A surface that mixes nonpolar side chains, positive charges and polar loops poses a chemical problem: a binder has to displace water without leaving buried polar groups short of partners. Here that surface belonged to the putative ribosomal protein L31e from Parabasalia, and the binder was a helical miniprotein of 77 residues. All structures and binding effects below were computed, and none was measured.

Target sequence: MPKELAPAKIETTIHLQKAVHGTTRRFRAERAIKVIAAAAKKMMHTDVVKIDPELNSRIWIHGKNCPPTRVRVTFERKADEEDAEKMITIASFKNVASFNGLQTTKVVDQ

Starting binder: HLSPASQAELQELQQIEQQLQDEMAADFDQLYVAQEKIEEGEGVGENEKRFERVLDEMEVIFYRLLAVQAMMAAVRQ

This is the structural model for those sequences.
Amino acid sequence: MPKELAPAKIETTIHLQKAVHGTTRRFRAERAIKVIAAAAKKMMHTDVVKIDPELNSRIWIHGKNCPPTRVRVTFERKADEEDAEKMITIASFKNVASFNGLQTTKVVDQ
Amino acid sequence: HLSPASQAELQELQQIEQQLQDEMAADFDQLYVAQEKIEEGEGVGENEKRFERVLDEMEVIFYRLLAVQAMMAAVRQ
Repeated sequence: MPKELAPAKIETTIHLQKAVHGTTRRFRAERAIKVIAAAAKKMMHTDVVKIDPELNSRIWIHGKNCPPTRVRVTFERKADEEDAEKMITIASFKNVASFNGLQTTKVVDQ
Repeated sequence: HLSPASQAELQELQQIEQQLQDEMAADFDQLYVAQEKIEEGEGVGENEKRFERVLDEMEVIFYRLLAVQAMMAAVRQ
């Protein structure tokens, strides 16, 4: 019984910490997307990660150099519609009022 | 359903979970910093290795979190 690639869903807070200094602020939104995709790929064990348009929009909301300091996201692993043998992960935005007390956790549908 | 012993066990597991969550948050910070340095051309090979090492650590932490959360669910039974 493989621990493999059953559908799964987790929520986590991504820290996009502002590097206050010595570094340029250029391309921070692109960097944030790359970090989110890499984490999703590693945690969910899929080769393909798709960034939901809403998540992308929220990362870019103040332009390419001012992503939010933190963003709450959902990583959902599910079967690819075109190839049921392959699983993909969708990274989507989760709107929250506060990050206080929010932890990385598996979302239980039941 | 919950006895005082089960409450104490849950509190201990919750402390372990919090430590793992704090480690996960720190690792996200490290990923962002490593990626920033790669994109700026600072120590690219070294920071690429750092990025992968941190991702490996995060994978371990993630699965430990799932195990701890399953243990807490079992205690709450």

The first design made the binder swaps Tyr32Leu+Tyr63Asn. Tyr32 had rested against target Leu16, Gln17, Arg31 and Ala32, while Tyr63 had touched target His45 and hydrogen-bonded to the Met43 backbone. The pair came out behind in the prediction, so the start remained the working design. Leu32 reached only target Leu16 and Val35, and Asn63 had no lasting partner, suggesting that the smaller side chains covered too little surface.

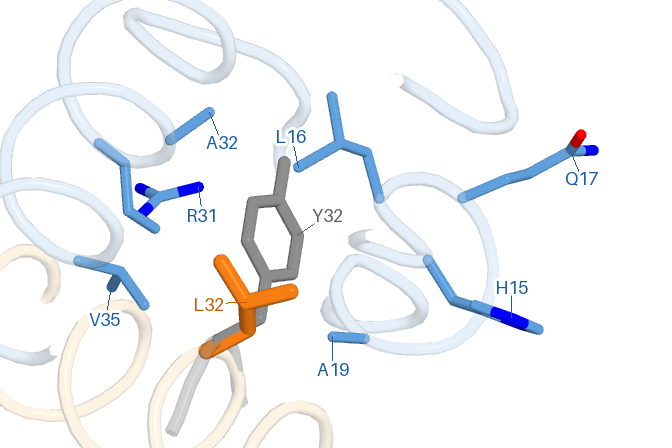
Tyr32Leu near target Leu16, Gln17, Arg31 and Val35, with the old side chain gray, the new one orange and target residues blue. The close-ups each come from a single predicted structure, whose polar contacts are dashed; the discussion ignores those that don't recur across predictions.

Glu17Ser+Phe51Leu replaced a glutamate that grazed target Gln103 and a ring that lay on target Ala38. The predicted effect was negative. The binder could not be placed reliably, so no contacts explained the result.

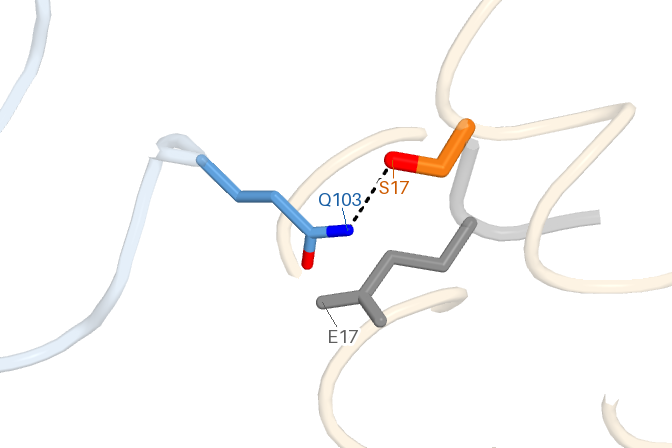
Glu17Ser beside target Gln103.

In Ala25Asp+Phe62Met, the alanine had touched target His15, and the phenylalanine target Ile10, Met43 and Thr104. This was a better predicted binder and became the working design. Asp25 only brushed target Thr13 and His15, and Met62 kept Ile10 and Met43. Binder Tyr63 lost its backbone hydrogen bond, and binder Leu65 left target Thr104. These contacts did not account for the gain.

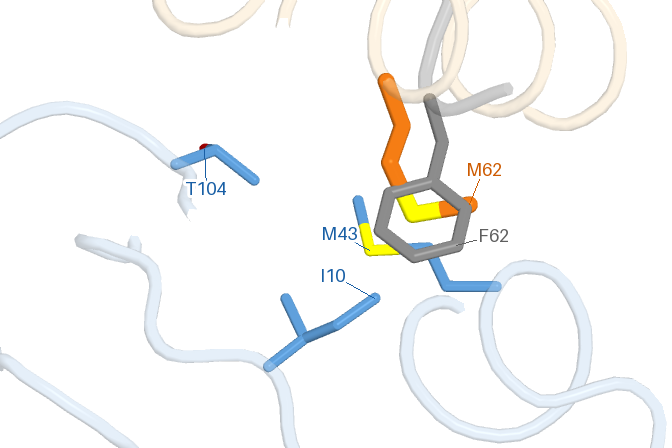
Phe62Met among target Ile10, Met43 and Thr104.

Next came Glu17Asp+Met72Gln. Glu17 now leaned on target Gln103, while Met72 had no regular partner. The design came out ahead in the prediction and was carried forward. Both new residues hydrogen-bonded to Gln103, whose amide can donate and accept, as binder Gln18 and Gln21 gave up contacts with that loop. Binder Asp25 gained a salt bridge to target Arg70, and binder Phe28 and Tyr32 reached target Val35. Better polar pairing and packing may both have contributed.

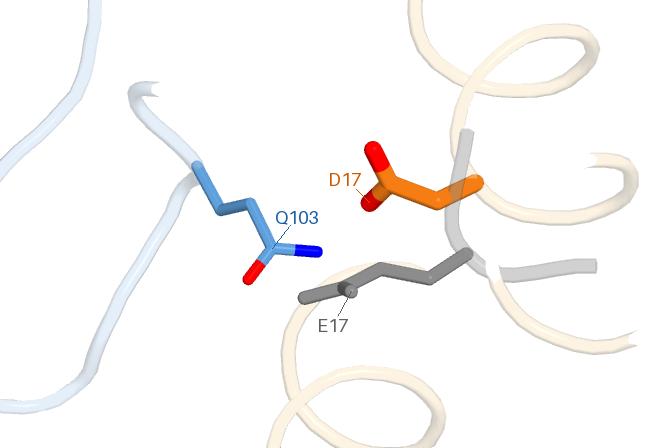
Glu17Asp next to target Gln103.

Asp25Met+Glu36Tyr exchanged two acids on the first helix, one against target His15 and Arg70, the other against target Arg31. The result was a far poorer predicted binder. Met25 and Tyr36 still touched His15 and Arg31 respectively, but the Arg70 salt bridge vanished, as did one between binder Glu52 and target Lys42. Packing apparently could not replace charge pairing.

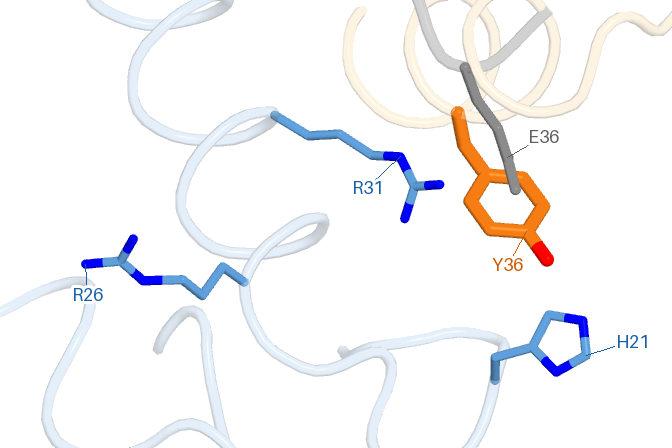
Glu36Tyr with target His21, Arg26 and Arg31.

Asp25Gln+Leu55Asn changed the same aspartate, along with a second-helix leucine lying across target Ala38 and Lys42. The predicted effect was strongly negative. No dependable arrangement emerged, though losing both a charge and a nonpolar contact was a plausible cause.

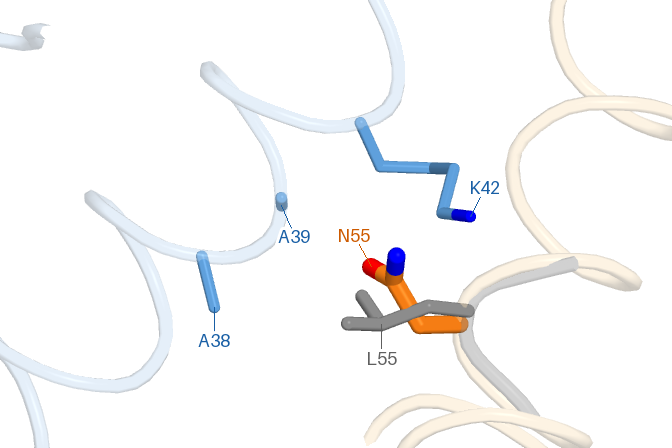
Leu55Asn overlaid on the earlier design's pose, near target Ala38, Ala39 and Lys42.

Before Gln21Met+Glu39Asp, the glutamine had skimmed target Leu102 and Gln103, and the glutamate had formed salt bridges with target Arg31 and Lys34. This design fell behind in the prediction. Met21 grazed target Thr104 and Asp39 kept both bridges, while binder Tyr32 lost target Val35 and binder Glu36 gained target Thr24. The shorter acid may have shifted the helix, but its effect was not isolated.

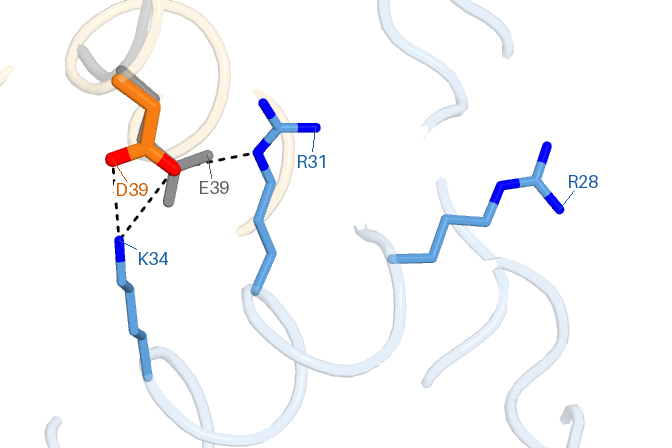
Glu39Asp with target Arg28, Arg31 and Lys34.

Glu39Pro+Gln69Lys altered that bridging glutamate and a glutamine resting on target Thr105. It came out far behind in the prediction. Pro39 lost both bridges, although Lys69 kept Thr105 and hydrogen-bonded to target Gln103. Proline lacks both a charge and a backbone amide hydrogen, so it may also have disturbed the helix.

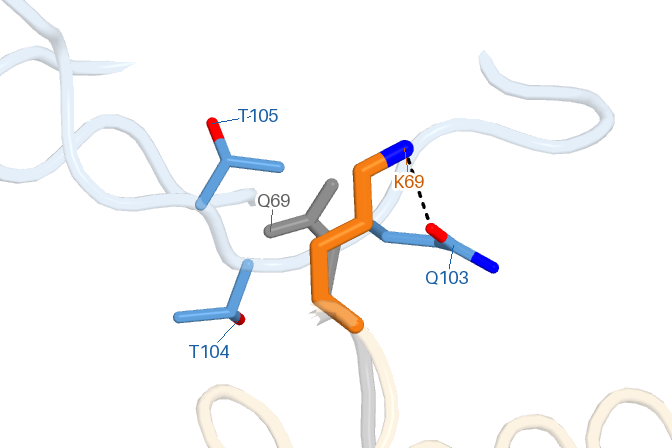
Gln69Lys beside target Gln103, Thr104 and Thr105.

Both residues replaced in Gln35Arg+Glu36Thr had lain against target Arg31. The predicted effect was large and negative. Thr36 hydrogen-bonded to Arg31 and touched target Val20 and Thr23, but Arg35 brought positive charge close to target Lys34. Binder Tyr32 slipped off target Leu16 and Val35, and binder Glu52 lost its salt bridge. Repulsion and displaced packing probably outweighed the added contacts.

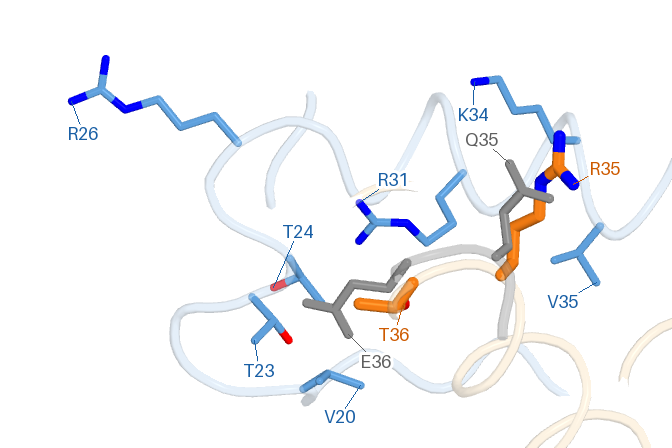
Gln35Arg+Glu36Thr near target Val20, Thr23, Arg31, Lys34 and Val35.

Phe28Tyr+Phe51Tyr added a hydroxyl to each of two rings. Phe28 had nestled among target Ile14, His15, Val35 and Ala39, and Phe51 against target Ala38. This made a much poorer predicted binder, whose position on the target was uncertain. Burying hydroxyls in largely nonpolar surroundings could have cost both space and hydration.

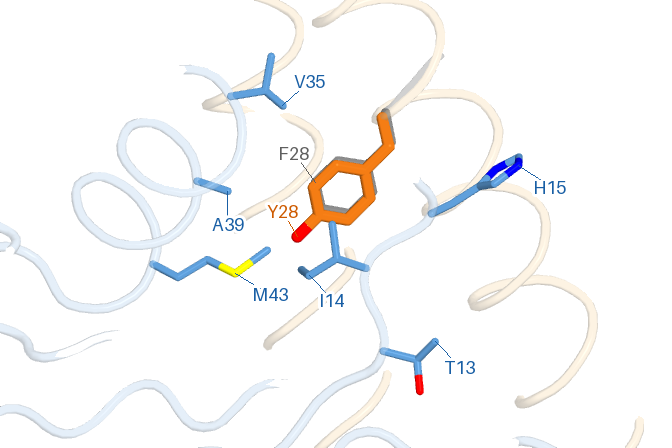
Phe28Tyr overlaid on the earlier design's pose, among target Ile14, His15, Val35 and Ala39.

Ala34Leu+Gln69Thr involved an alanine with no consistent target contact and the glutamine on target Thr105. The predicted effect was positive, and both swaps entered the working design. Leu34 stayed out of the interface, whereas Thr69 kept Thr105 and hydrogen-bonded to the backbone of target Thr104. That bond offered a likely reason, though an indirect contribution from Leu34 remained possible.

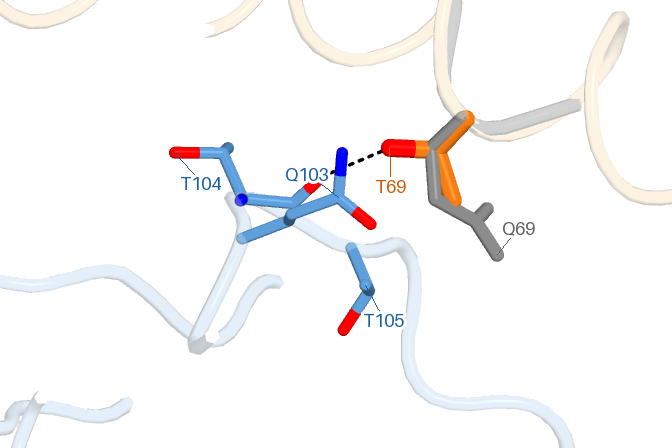
Gln69Thr alongside target Gln103, Thr104 and Thr105.

Glu9Arg+Glu48Lys reversed two charges that had no stable target partners. The prediction was essentially unchanged, and the working design stood. Neither new residue engaged the target, suggesting that charge mattered mainly at the interface.

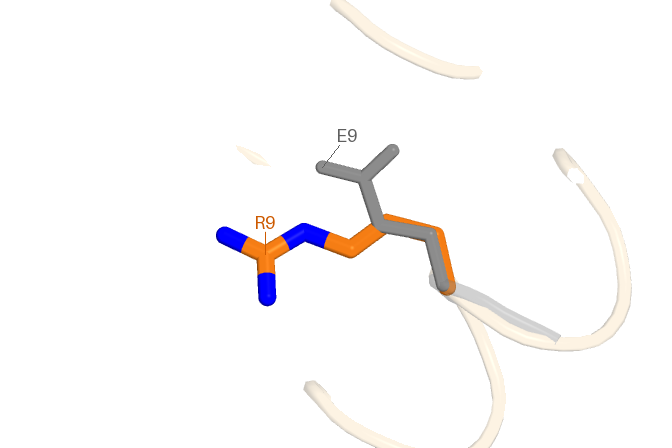
Glu9Arg, with no target residue near enough to draw.

Asp27Leu+Val33Ala changed two first-helix residues that also lacked regular target contacts. The design came out about level in the prediction and was not kept. Both positions remained unengaged, which probably explained the tolerance, although binder Phe51 picked up target Val35.

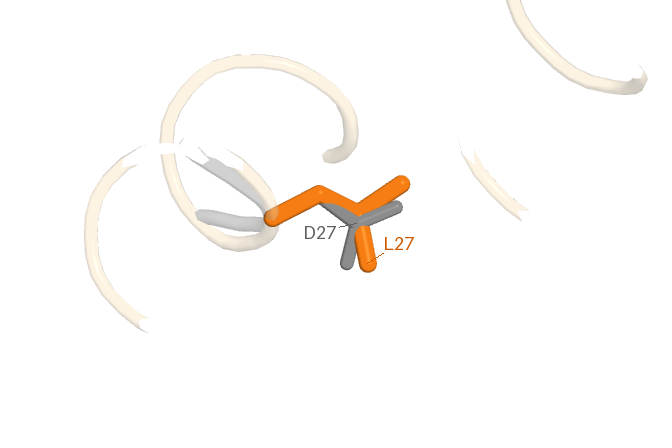
Asp27Leu, with no target residue within drawing range.

Asp17Ile+Glu39Ser replaced the acid bonded to target Gln103 and the acid bridging target Arg31 and Lys34. The prediction put it far behind. The complex could not be modelled with confidence, so the loss of those polar anchors was only a likely explanation.

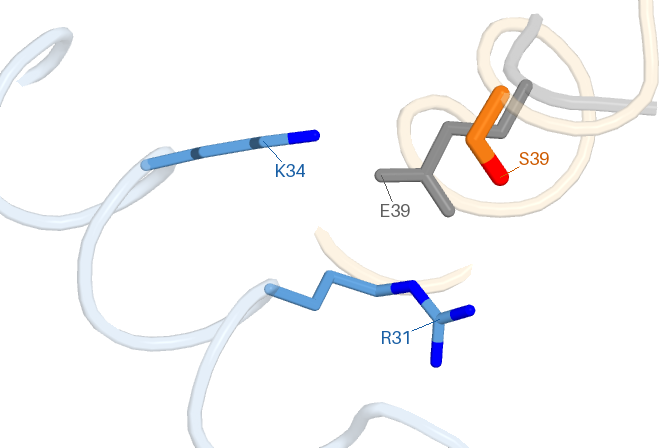
Glu39Ser overlaid on the earlier design's pose, beside target Arg31 and Lys34.

In Gln14Arg+Gln35Leu, the first glutamine had brushed target Gln103 and the second had rested on target Arg31. The predicted effect was roughly neutral, and neither swap was retained. Arg14 found no lasting partner, while Leu35 lay against target Arg31 and Lys34, whose long hydrocarbon stems presumably suited an uncharged neighbor.

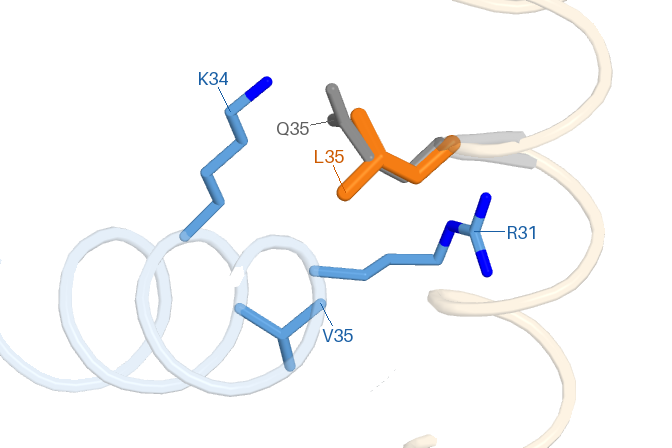
Gln35Leu with target Arg31, Lys34 and Val35.

Tyr63Met+Gln72Glu changed residues that hydrogen-bonded to target His45 and Gln103, respectively. It was about as good a predicted binder as the working design, which stayed in place. Met63 lost His45, Glu72 preserved its bond, and binder Met62 traded target Ile10 for Thr12 and Thr104. The tyrosine's bond seemed either dispensable or compensated.

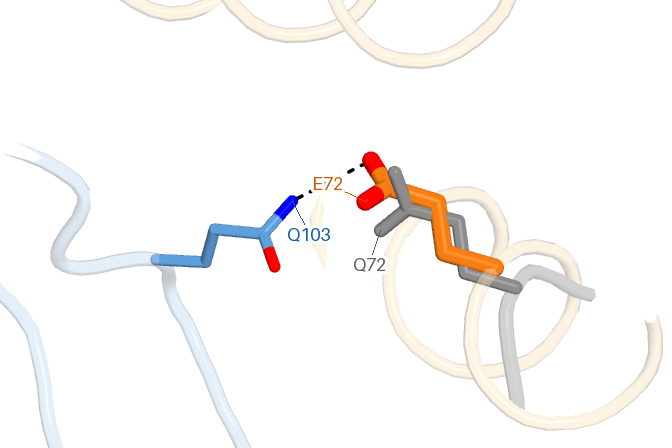
Gln72Glu facing target Gln103.

The best design overall carried Glu17Asp+Ala25Asp+Ala34Leu+Phe62Met+Gln69Thr+Met72Gln and was a far better predicted binder than the start.

Final binder: HLSPASQAELQELQQIDQQLQDEMDADFDQLYVLQEKIEEGEGVGENEKRFERVLDEMEVIMYRLLAVTAMQAAVRQ

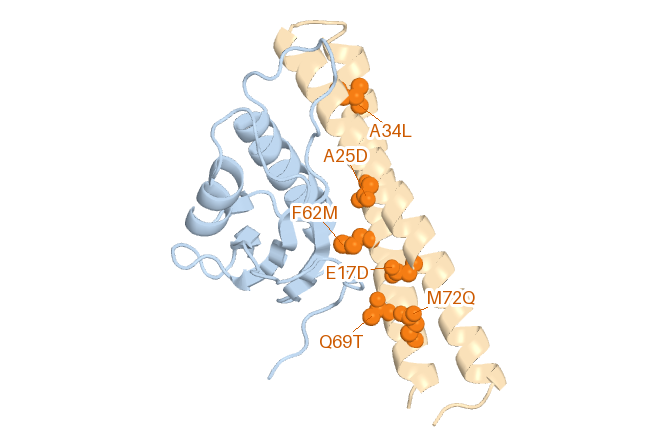
The final complex, with the target pale blue, the binder pale orange and side chains that differ from the start as orange spheres.

The predictions favored a nonpolar center bordered by acids. Binder Phe28, Leu31 and Tyr32 covered the target patch around Ile14, Leu16 and Val35. Binder Phe51 and Leu55 covered target Ala38, and methionines at binder positions 24, 58 and 62 gathered around target Met43. At the border, binder Asp25 paired with target Arg70, binder Glu39 with target Arg31 and Lys34, and binder Glu52 and Asp56 with target Lys42. Along the target loop from Gln103 to Thr105, the favored designs offered hydrogen bonds from Asp17, Thr69 and Gln72.

Because swaps came in pairs, each single-position preference remained an inference. With that caution, the predictions favored keeping acids at binder positions 25, 36 and 39, an uncharged residue at 35 and a large ring at 32. They argued against added polarity at 28, 51 and 55, proline at 39, and positive charge beside target Lys34.